# Fitting a nanobody to translation initiation factor IF-1

The target was IF-1 from Verrucomicrobiota, a small protein that helps bacteria begin translation.

Target sequence: MRGVTENFALDARLTAVLNNTAFRAELANGHAFTAFAGRDDEPRAAGLVPGARVRVEMSPYDMSRGRILFEEKAKT

Starting nanobody: DVQLVESGGGLVQPGGSLRLSCAYSGSTSSIVIVDWYRQAPGKERELVAGIPFRSRDAADSTNYADSVKGRFTISRDSAKNTVYLQMNSLKPEDTAVYYCNALAVRGGEGEFYWGQGTQVTVSS

Modelled complex:
């Protein structure tokens, strides 16, 4: 039986800053979670403020947190 | 697509119990979490409880609003494609329309689906 096993992406809105790499966030349905940035993305994350709209990557195995996706360079 | 149909609402006295059902259909393997929300007249919609579909039992992280902890239990019967909300020790402030919501994934993207709601009224 198939089910979702891979990470997926969706839009979220930041509601509070916790630190330079961590934020409270909400999905469109009101689901609250912790949005975070990886160490390499800290400079880009440090400028985020409440109200910011971000893309996040979430795991189907842990809906309490999601990784903020920043624009990436083309890989090819 | 995912479709959701709520049922089991009704009129009950304070202290009573009800069990709500959220029957889901369509692309059901795409669902990652089902939540129950409620909206009382003149109030904003609020989360009641959520049940992730892929959490392992030891790390199963069902989530409850503080106002319902210890009284409400969310559960799932995957063979019946149904999520339940068992509501015990009901109080007048639990009166609301109860909605289920599914977060589903299609092509690596999350999408939300809502049912039409079921009315719960707690009154003497």
């Amino acid at each position: 039986m198939r089910g979702v096993t891979e990470n997926f992406a969706l839009d979220a809105r930041l509601t509070a800053v916790l630190n330079n790499t961590a934020f409270r966030a909400e999905l469109a349905n009101g689901h609250a979670f912790t949005a975070f940035a990886g160490r390499d993305d800290e400079p880009r994350a440090a400028g985020l403020v409440p109200g910011a709209r971000v893309r996040v990557e979430m795991s189907p195995y842990d809906m309490s947190r999601g990784r903020i996706l920043f624009e990436e360079k083309a890989k090819t | 697509d995912v479709q959701l149909v709520e049922s089991g609402g009704g009129l009950v006295q304070p202290g009573g119990s009800l069990r709500l059902s959220c029957a889901y259909s369509g692309s059901t393997s795409s669902i990652v979490i089902v939540d129950w929300y409620r909206q009382a007249p003149g109030k904003e919609r609020e989360l009641v409880a959520g049940i992730p579909f892929r959490s392992r039992d030891a790390a199963d992280s069902t989530n409850y609003a503080d106002s319902v902890k210890g009284r409400f239990t969310i559960s799932r019967d995957s063979a019946k494609n149904t999520v339940y909300l068992q509501m015990n020790s009901l109080k007048p402030e639990d009166t609301a329309v109860y909605y289920c919501n599914a977060l589903a994934v299609r092509g690596g993207e999350g999408e939300f689906y809502w049912g039409q709601g079921t009315q719960v009224t707690v009154s003497s």

The starting nanobody met the target's N-terminal stretch around Val4, Phe8 and Leu10, a loop around Asn29, and another loop bearing Pro60, Tyr61 and Met63. All structures and binding effects here come from computation, not measurement.

Numbering runs sequentially along each chain rather than by an antibody scheme. Mutations were always in the nanobody, and were made on the working design, the best one so far.

## 1. Positions 55, 105 and 108

The first design put aspartate in place of Ser55 in CDR2, and phenylalanines in place of Val105 and Gly108 in CDR3. Ser55 had grazed target Pro60 and Tyr61, Val105 had rested on target Val4 and Phe8, and Gly108 had made a backbone hydrogen bond with target Ala9.

Predicted binding was reduced, so the starting design stayed. Phe108 kept the backbone bond, but Asp55 found no stable partner and Phe105 touched only target Phe8. Several other contacts with target Val4 vanished, suggesting that the added bulk displaced that segment.

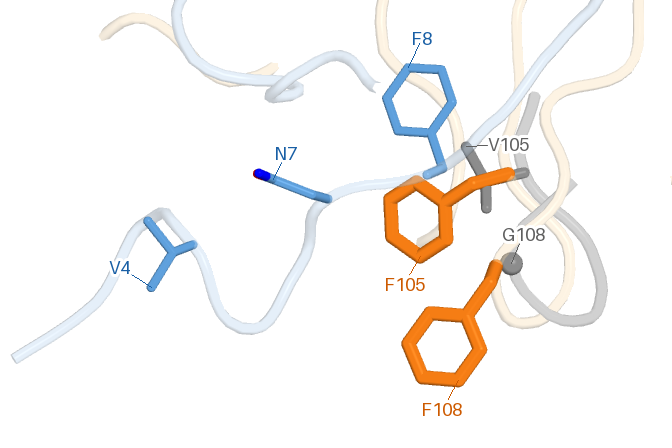
Phenylalanines at 105 and 108 near target Val4, Asn7 and Phe8, with old side chains gray, new ones orange and target residues blue. These views use one predicted model apiece and draw its polar contacts as dashes; the text follows the consensus of the predictions, so the two can differ.

## 2. Position 52

Asparagine went in place of Pro52, a CDR2 residue with no lasting target contact.

The predicted effect was positive, and this became the working design. Asn52 hydrogen-bonded to the backbone of target Pro60. Unlike proline, asparagine can donate such a bond, which probably outweighed the contacts lost in CDR1.

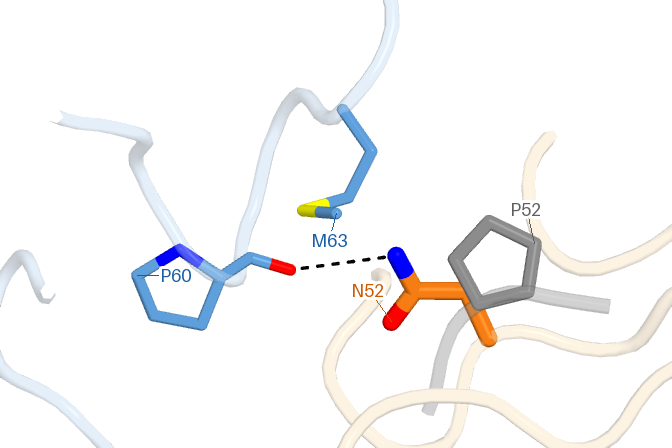
Asparagine in place of Pro52, beside target Pro60 and Met63.

## 3. Position 112

Threonine was tried in place of Phe112, whose CDR3 ring lay against target Leu10, Leu27, Ala28 and Asn29.

This design ranked far lower, with no reliable bound arrangement. A small polar side chain presumably could not cover that largely hydrophobic patch.

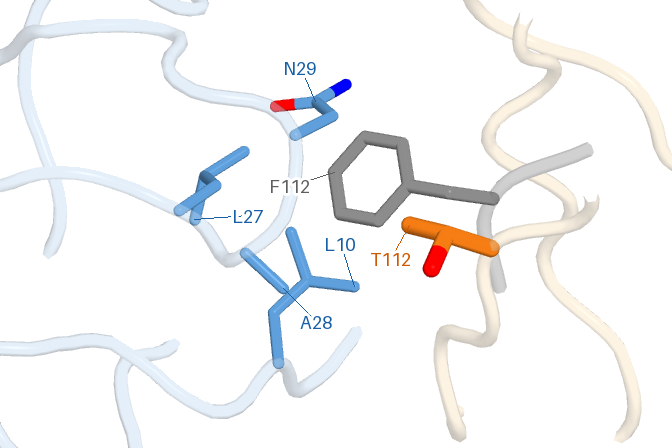
Threonine in place of Phe112, with target Leu10, Leu27, Ala28 and Asn29.

## 4. Position 53

Next came leucine in place of Phe53 in CDR2, which had no consistent contact with the target.

The mutation was expected to hurt and was dropped. Leucine made no consistent contact either, so the interface offered no explanation.

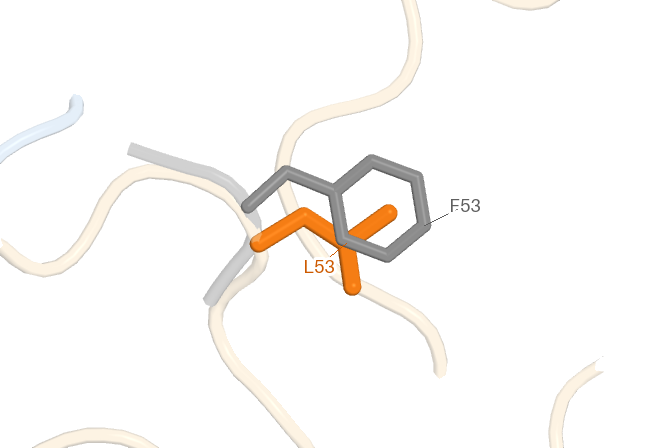
Leucine in place of Phe53, with no target residue near enough to draw.

## 5. Position 112

This design had asparagine in place of Phe112, the ring spanning target Leu10 and Leu27 through Asn29.

Predicted binding was greatly reduced, and the complex could not be modelled with confidence. Like threonine, a polar amide seemed a poor match for the two target leucines.

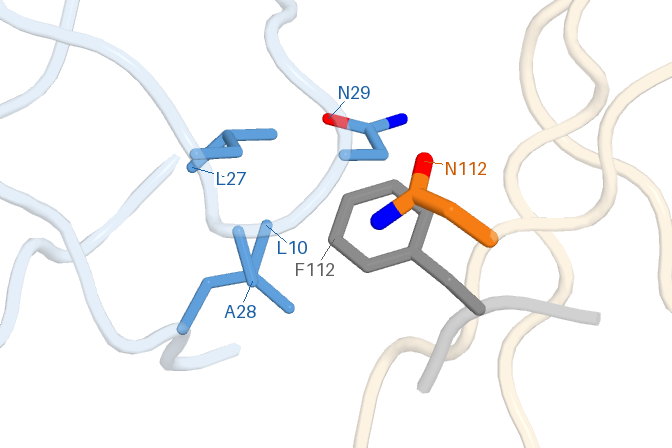
Asparagine in place of Phe112, facing target Leu10, Leu27, Ala28 and Asn29.

## 6. Position 110

Glutamate went in place of Gly110, which shared a backbone hydrogen bond with target Ala9.

The design ranked lower. Glu110 leaned on target Leu10, but both its own backbone bond to target Ala9 and that of Gly108 disappeared. A side chain here probably disturbed the close pairing of CDR3 with the target strand.

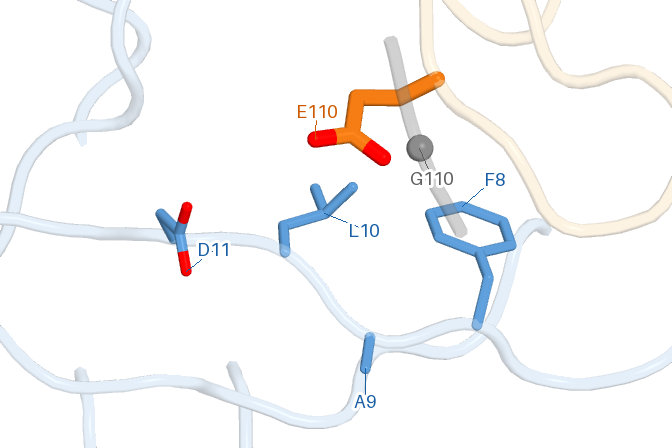
Glutamate in place of Gly110, along target Phe8 to Asp11.

## 7. Positions 32, 103 and 105

Tyrosines went in place of Val32 in CDR1 and Leu103 in CDR3, with tryptophan in place of Val105. On the target, Val32 had touched Val4 and Pro60, Leu103 had touched Phe8 and Met63, and Val105 had touched Val4 and Phe8.

The predicted effect was strongly negative, and no trustworthy pose emerged. Three large rings may have overfilled the space, though their individual effects could not be separated.

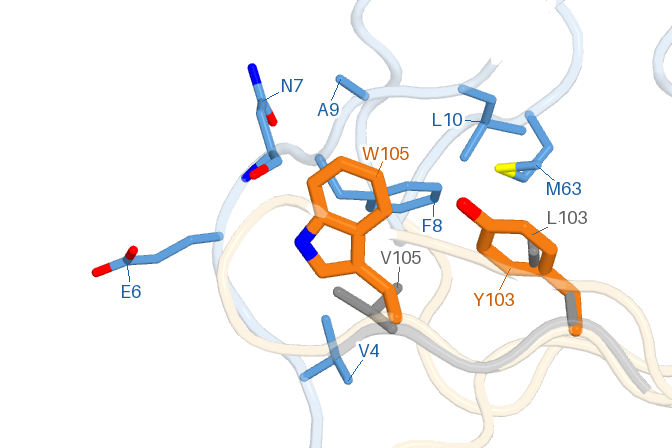
Trp105 and Tyr103 laid onto the earlier design's pose, near target Val4, Phe8, Leu10 and Met63.

## 8. Positions 32, 33 and 101

This design combined leucine in place of Val32, phenylalanine in place of Ile33 and valine in place of Asn101. Val32 had rested on target Val4 and Pro60, Ile33 on target Met63, and Asn101 in CDR3 had hydrogen-bonded to target Asn29.

It was predicted to bind much more weakly. Leu32 met target Phe8, Pro60 and Met63, and Phe33 stayed on that methionine. However, Val101 could not hydrogen-bond to target Asn29, and Asn52 lost its bond too. Those polar losses plausibly contributed.

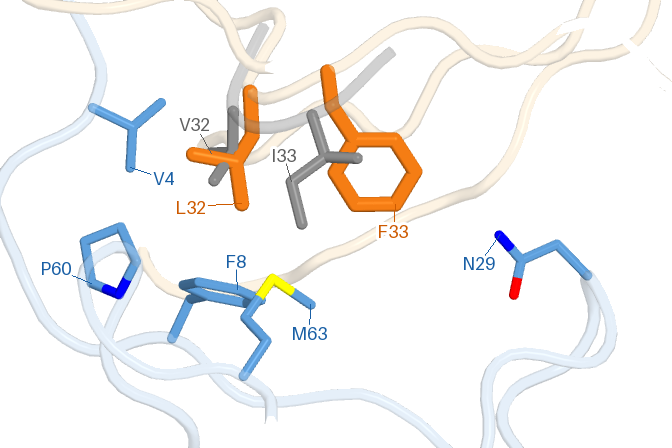
Leu32 and Phe33 among target Val4, Phe8, Asn29, Pro60 and Met63.

## 9. Positions 29, 33 and 105

Tyrosine went in place of Ser29 in CDR1, methionine in place of Ile33 and proline in place of Val105. Ser29 had only brushed target Gly3 and Val4, Ile33 had touched target Met63, and Val105 had covered target Val4 and Phe8.

Predicted binding improved, and all three entered the working design. Tyr29 reached target Met1 and made a backbone hydrogen bond with target Val4. Met33 spanned target His31 and Met63, while Pro105 kept valine's partners. Val32 also regained target Phe8 and Met63. Broader packing was the likely benefit, but no single mutation could be credited.

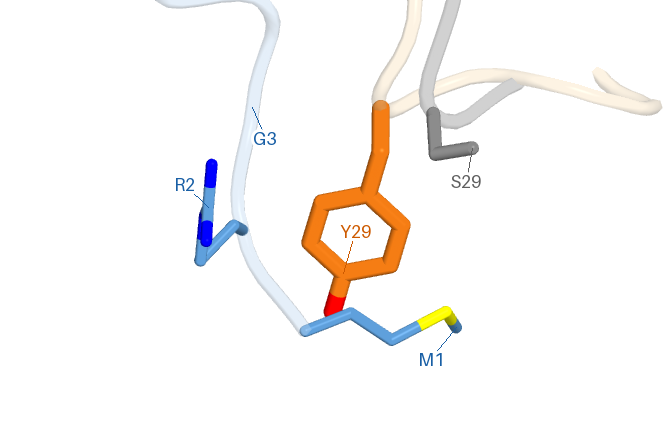
Tyrosine in place of Ser29, beside target Met1, Arg2 and Gly3.

## 10. Positions 52, 54 and 112

Here phenylalanine stood in place of Asn52, valine in place of Arg54 and leucine in place of Phe112. Asn52 had bonded to target Pro60, and Arg54 in CDR2 to target Tyr61 and the Val4 backbone. Phe112 had covered the patch around target Leu10 and Leu27.

The design ranked far lower. Phe52 packed against target His31 and Met63, but the hydrogen bonds from positions 52 and 54 were gone, and Leu112 reached neither target leucine. Any of these losses could have mattered.

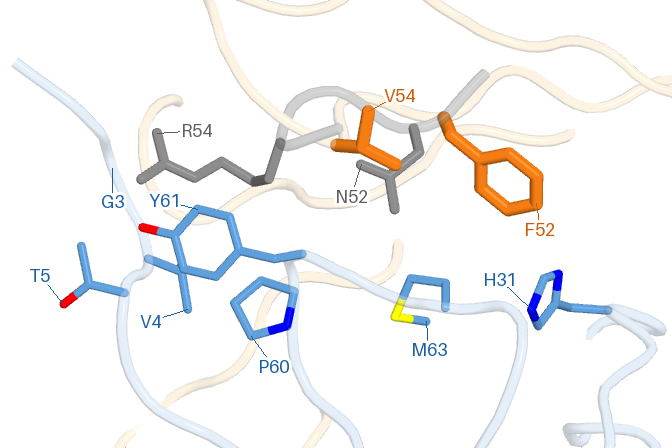
Val54 and Phe52 near target Val4, His31, Pro60, Tyr61 and Met63.

## 11. Position 32

Methionine was tried in place of Val32, which sat among target Val4, Phe8, Pro60 and Met63.

This was expected to hurt badly. Met32 kept the same partners, yet Tyr29 and framework Tyr37 lost hydrogen bonds to the target backbone. The longer side chain may have pushed neighboring parts of the interface apart.

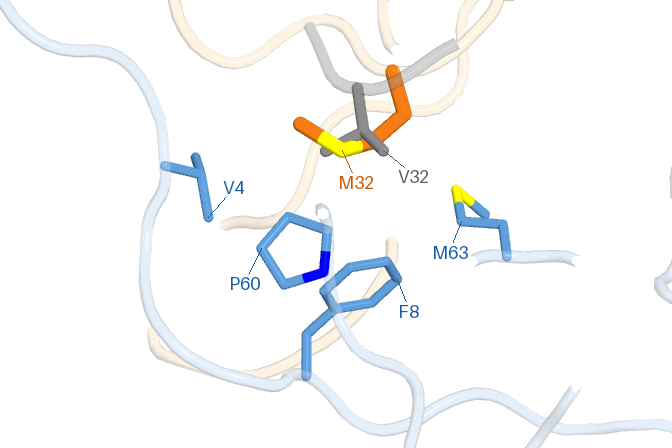
Methionine in place of Val32, among target Val4, Phe8, Pro60 and Met63.

## 12. Position 35

Glutamate went in place of Asp35, a CDR1 residue hydrogen-bonded to target Asn29.

The design was predicted to bind more tightly and became the working design. Glu35 bonded to both target Asn29 and His31, probably thanks to its extra methylene. Framework Arg45 also gained a bond to the target Asn29 backbone, although Tyr29 lost its bond to target Val4.

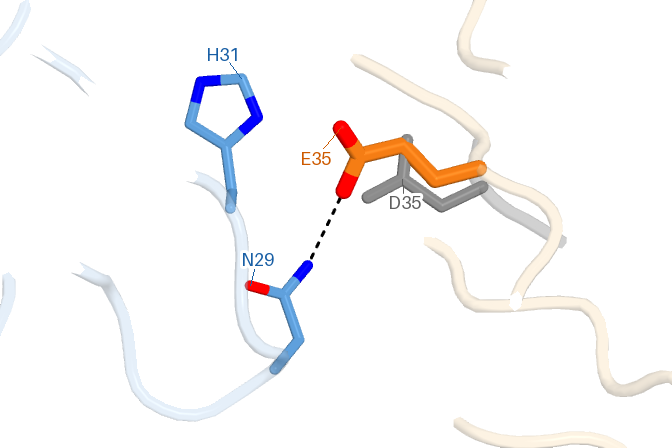
Glutamate in place of Asp35, with target Asn29 and His31.

## 13. Position 56

Leucine was put in place of Arg56, which lay against target Tyr61 from CDR2.

Predicted binding was essentially unchanged, so arginine stayed. Leucine packed on the same ring, suggesting that this contact did not need a charge.

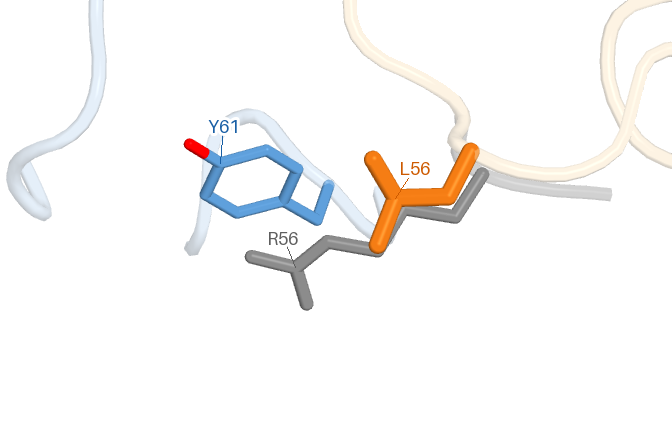
Leucine in place of Arg56, against target Tyr61.

## 14. Position 35

This design had glutamine in place of Glu35, the hydrogen-bonding partner of target Asn29 and His31.

It ranked lower, although Gln35 kept both bonds. A charged carboxylate may accept them more strongly than a neutral amide. Together with the aspartate result, this suggested that both reach and charge counted.

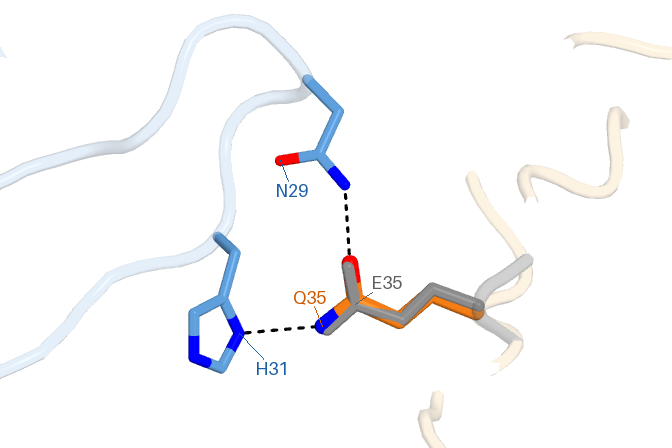
Glutamine in place of Glu35, with target Asn29 and His31.

## 15. Position 112

Tryptophan went in place of Phe112, on the patch formed by target Leu10, Leu27, Ala28 and Asn29.

The predicted effect was negative, though milder than with threonine or asparagine. Trp112 retained those partners, but Arg45 lost its bond to target Asn29. The patch seemed to suit an aromatic ring of phenylalanine's size.

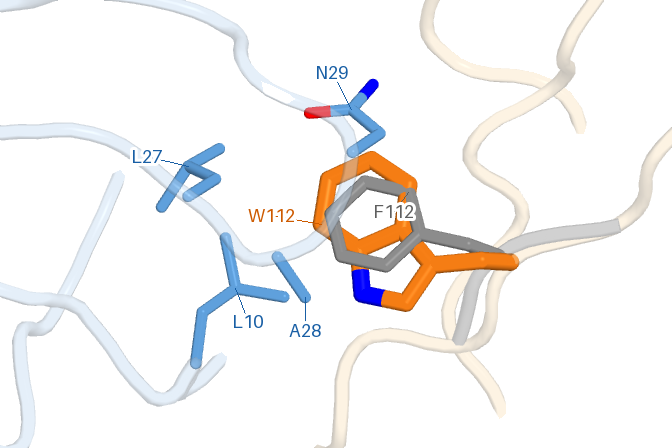
Tryptophan in place of Phe112, over target Leu10, Leu27, Ala28 and Asn29.

## 16. Position 103

Next was phenylalanine in place of Leu103, which touched target Phe8 and Met63.

The design was predicted to bind more weakly. Phe103 added target Leu10, but Val32 lost target Phe8 and Met63, and the CDR2 hydrogen bonds shifted. The ring apparently gained ground at its neighbor's expense.

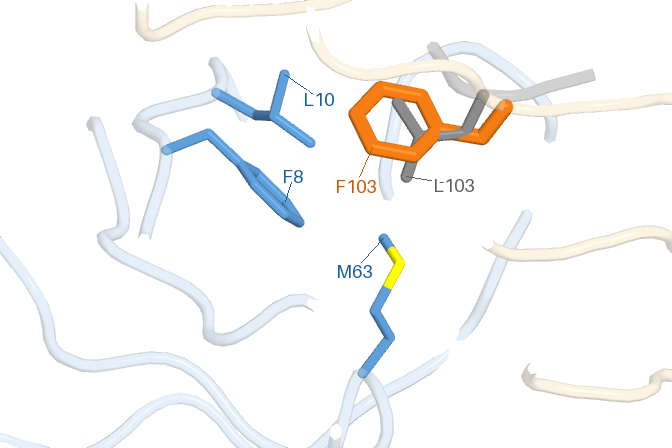
Phenylalanine in place of Leu103, with target Phe8, Leu10 and Met63.

## 17. Position 109

Tyrosine went in place of Glu109 in CDR3, which formed a salt bridge with target Arg55.

The design ranked about level, and glutamate was retained. Tyr109 packed along target Ala9 to Asp11 and hydrogen-bonded to that aspartate, perhaps offsetting the lost salt bridge.

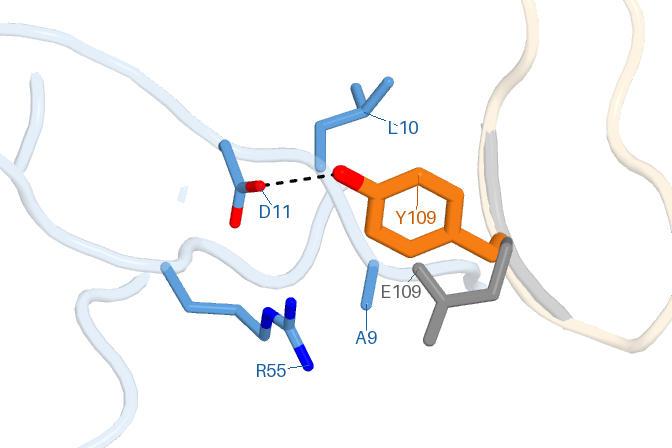
Tyrosine in place of Glu109, near target Ala9, Leu10, Asp11 and Arg55.

## 18. Position 33

Leucine was tried in place of Met33, which bridged target His31 and Met63.

Predicted binding hardly moved, and methionine stayed. Leu33 kept only target His31, while CDR2 rearranged its contacts around target Tyr61. The gains and losses may have cancelled.

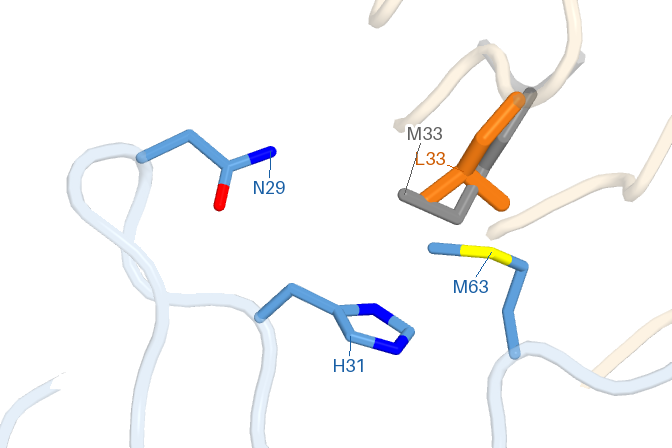
Leucine in place of Met33, near target Asn29, His31 and Met63.

## 19. Positions 32, 33 and 110

Methionine went in place of Val32, leucine in place of Met33 and isoleucine in place of Gly110. On the target, Val32 had touched Val4, Phe8, Pro60 and Met63, Met33 had touched His31 and Met63, and Gly110 had paired with the Ala9 backbone.

Predicted binding fell sharply. Met32 lost target Met63, while Leu33 kept both partners. Ile110 packed on target Phe8 and Leu10 but gave up the backbone bond. The earlier single mutations pointed to positions 32 and 110 as the likelier causes.

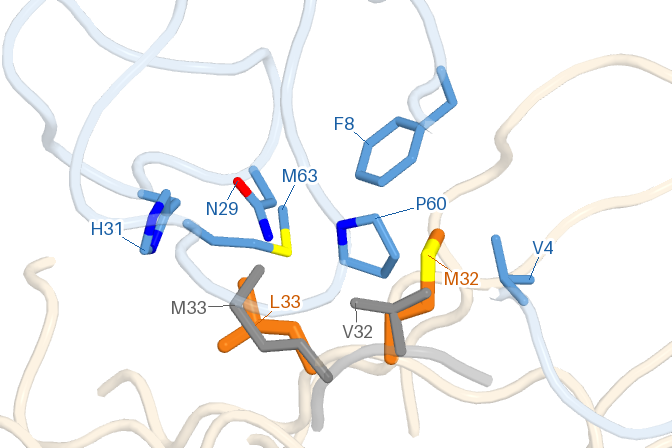
Met32 and Leu33 among target Val4, Phe8, Asn29, His31, Pro60 and Met63.

## The final design

Design 12 was the best overall, carrying Tyr29, Met33, Glu35, Asn52 and Pro105. It ranked far higher than the start, with a confidently predicted interface.

Final nanobody: DVQLVESGGGLVQPGGSLRLSCAYSGSTYSIVMVEWYRQAPGKERELVAGINFRSRDAADSTNYADSVKGRFTISRDSAKNTVYLQMNSLKPEDTAVYYCNALAPRGGEGEFYWGQGTQVTVSS

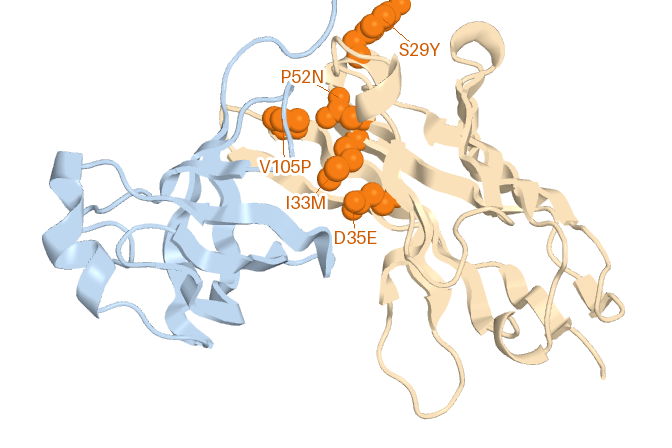
The final complex, with the target pale blue, the nanobody pale orange and side chains that differ from the start as orange spheres.

## What this target wants

The predictions favored phenylalanine at nanobody position 112, over target Leu10 and Leu27, and compact hydrophobic residues around target Val4, Phe8 and Met63: Val32, Leu103 and Pro105. They also favored Gly110, which let CDR3 pair with the target Ala9 backbone.

Around this core, the preferred polar groups were Glu35 for target Asn29 and His31, and Asn52 for the target Pro60 backbone. Arg54 and Asn101 supplied further hydrogen bonds, though neither was tested alone. Tyr29, which ended up against target Arg2, was favored only in combination with Met33 and Pro105. Positions 33, 56 and 109 each tolerated an alternative.

The changes to avoid, by these predictions, were small polar residues or tryptophan at 112, extra bulk at 32 or 103, a side chain at 110, a neutral amide at 35 and leucine at 53.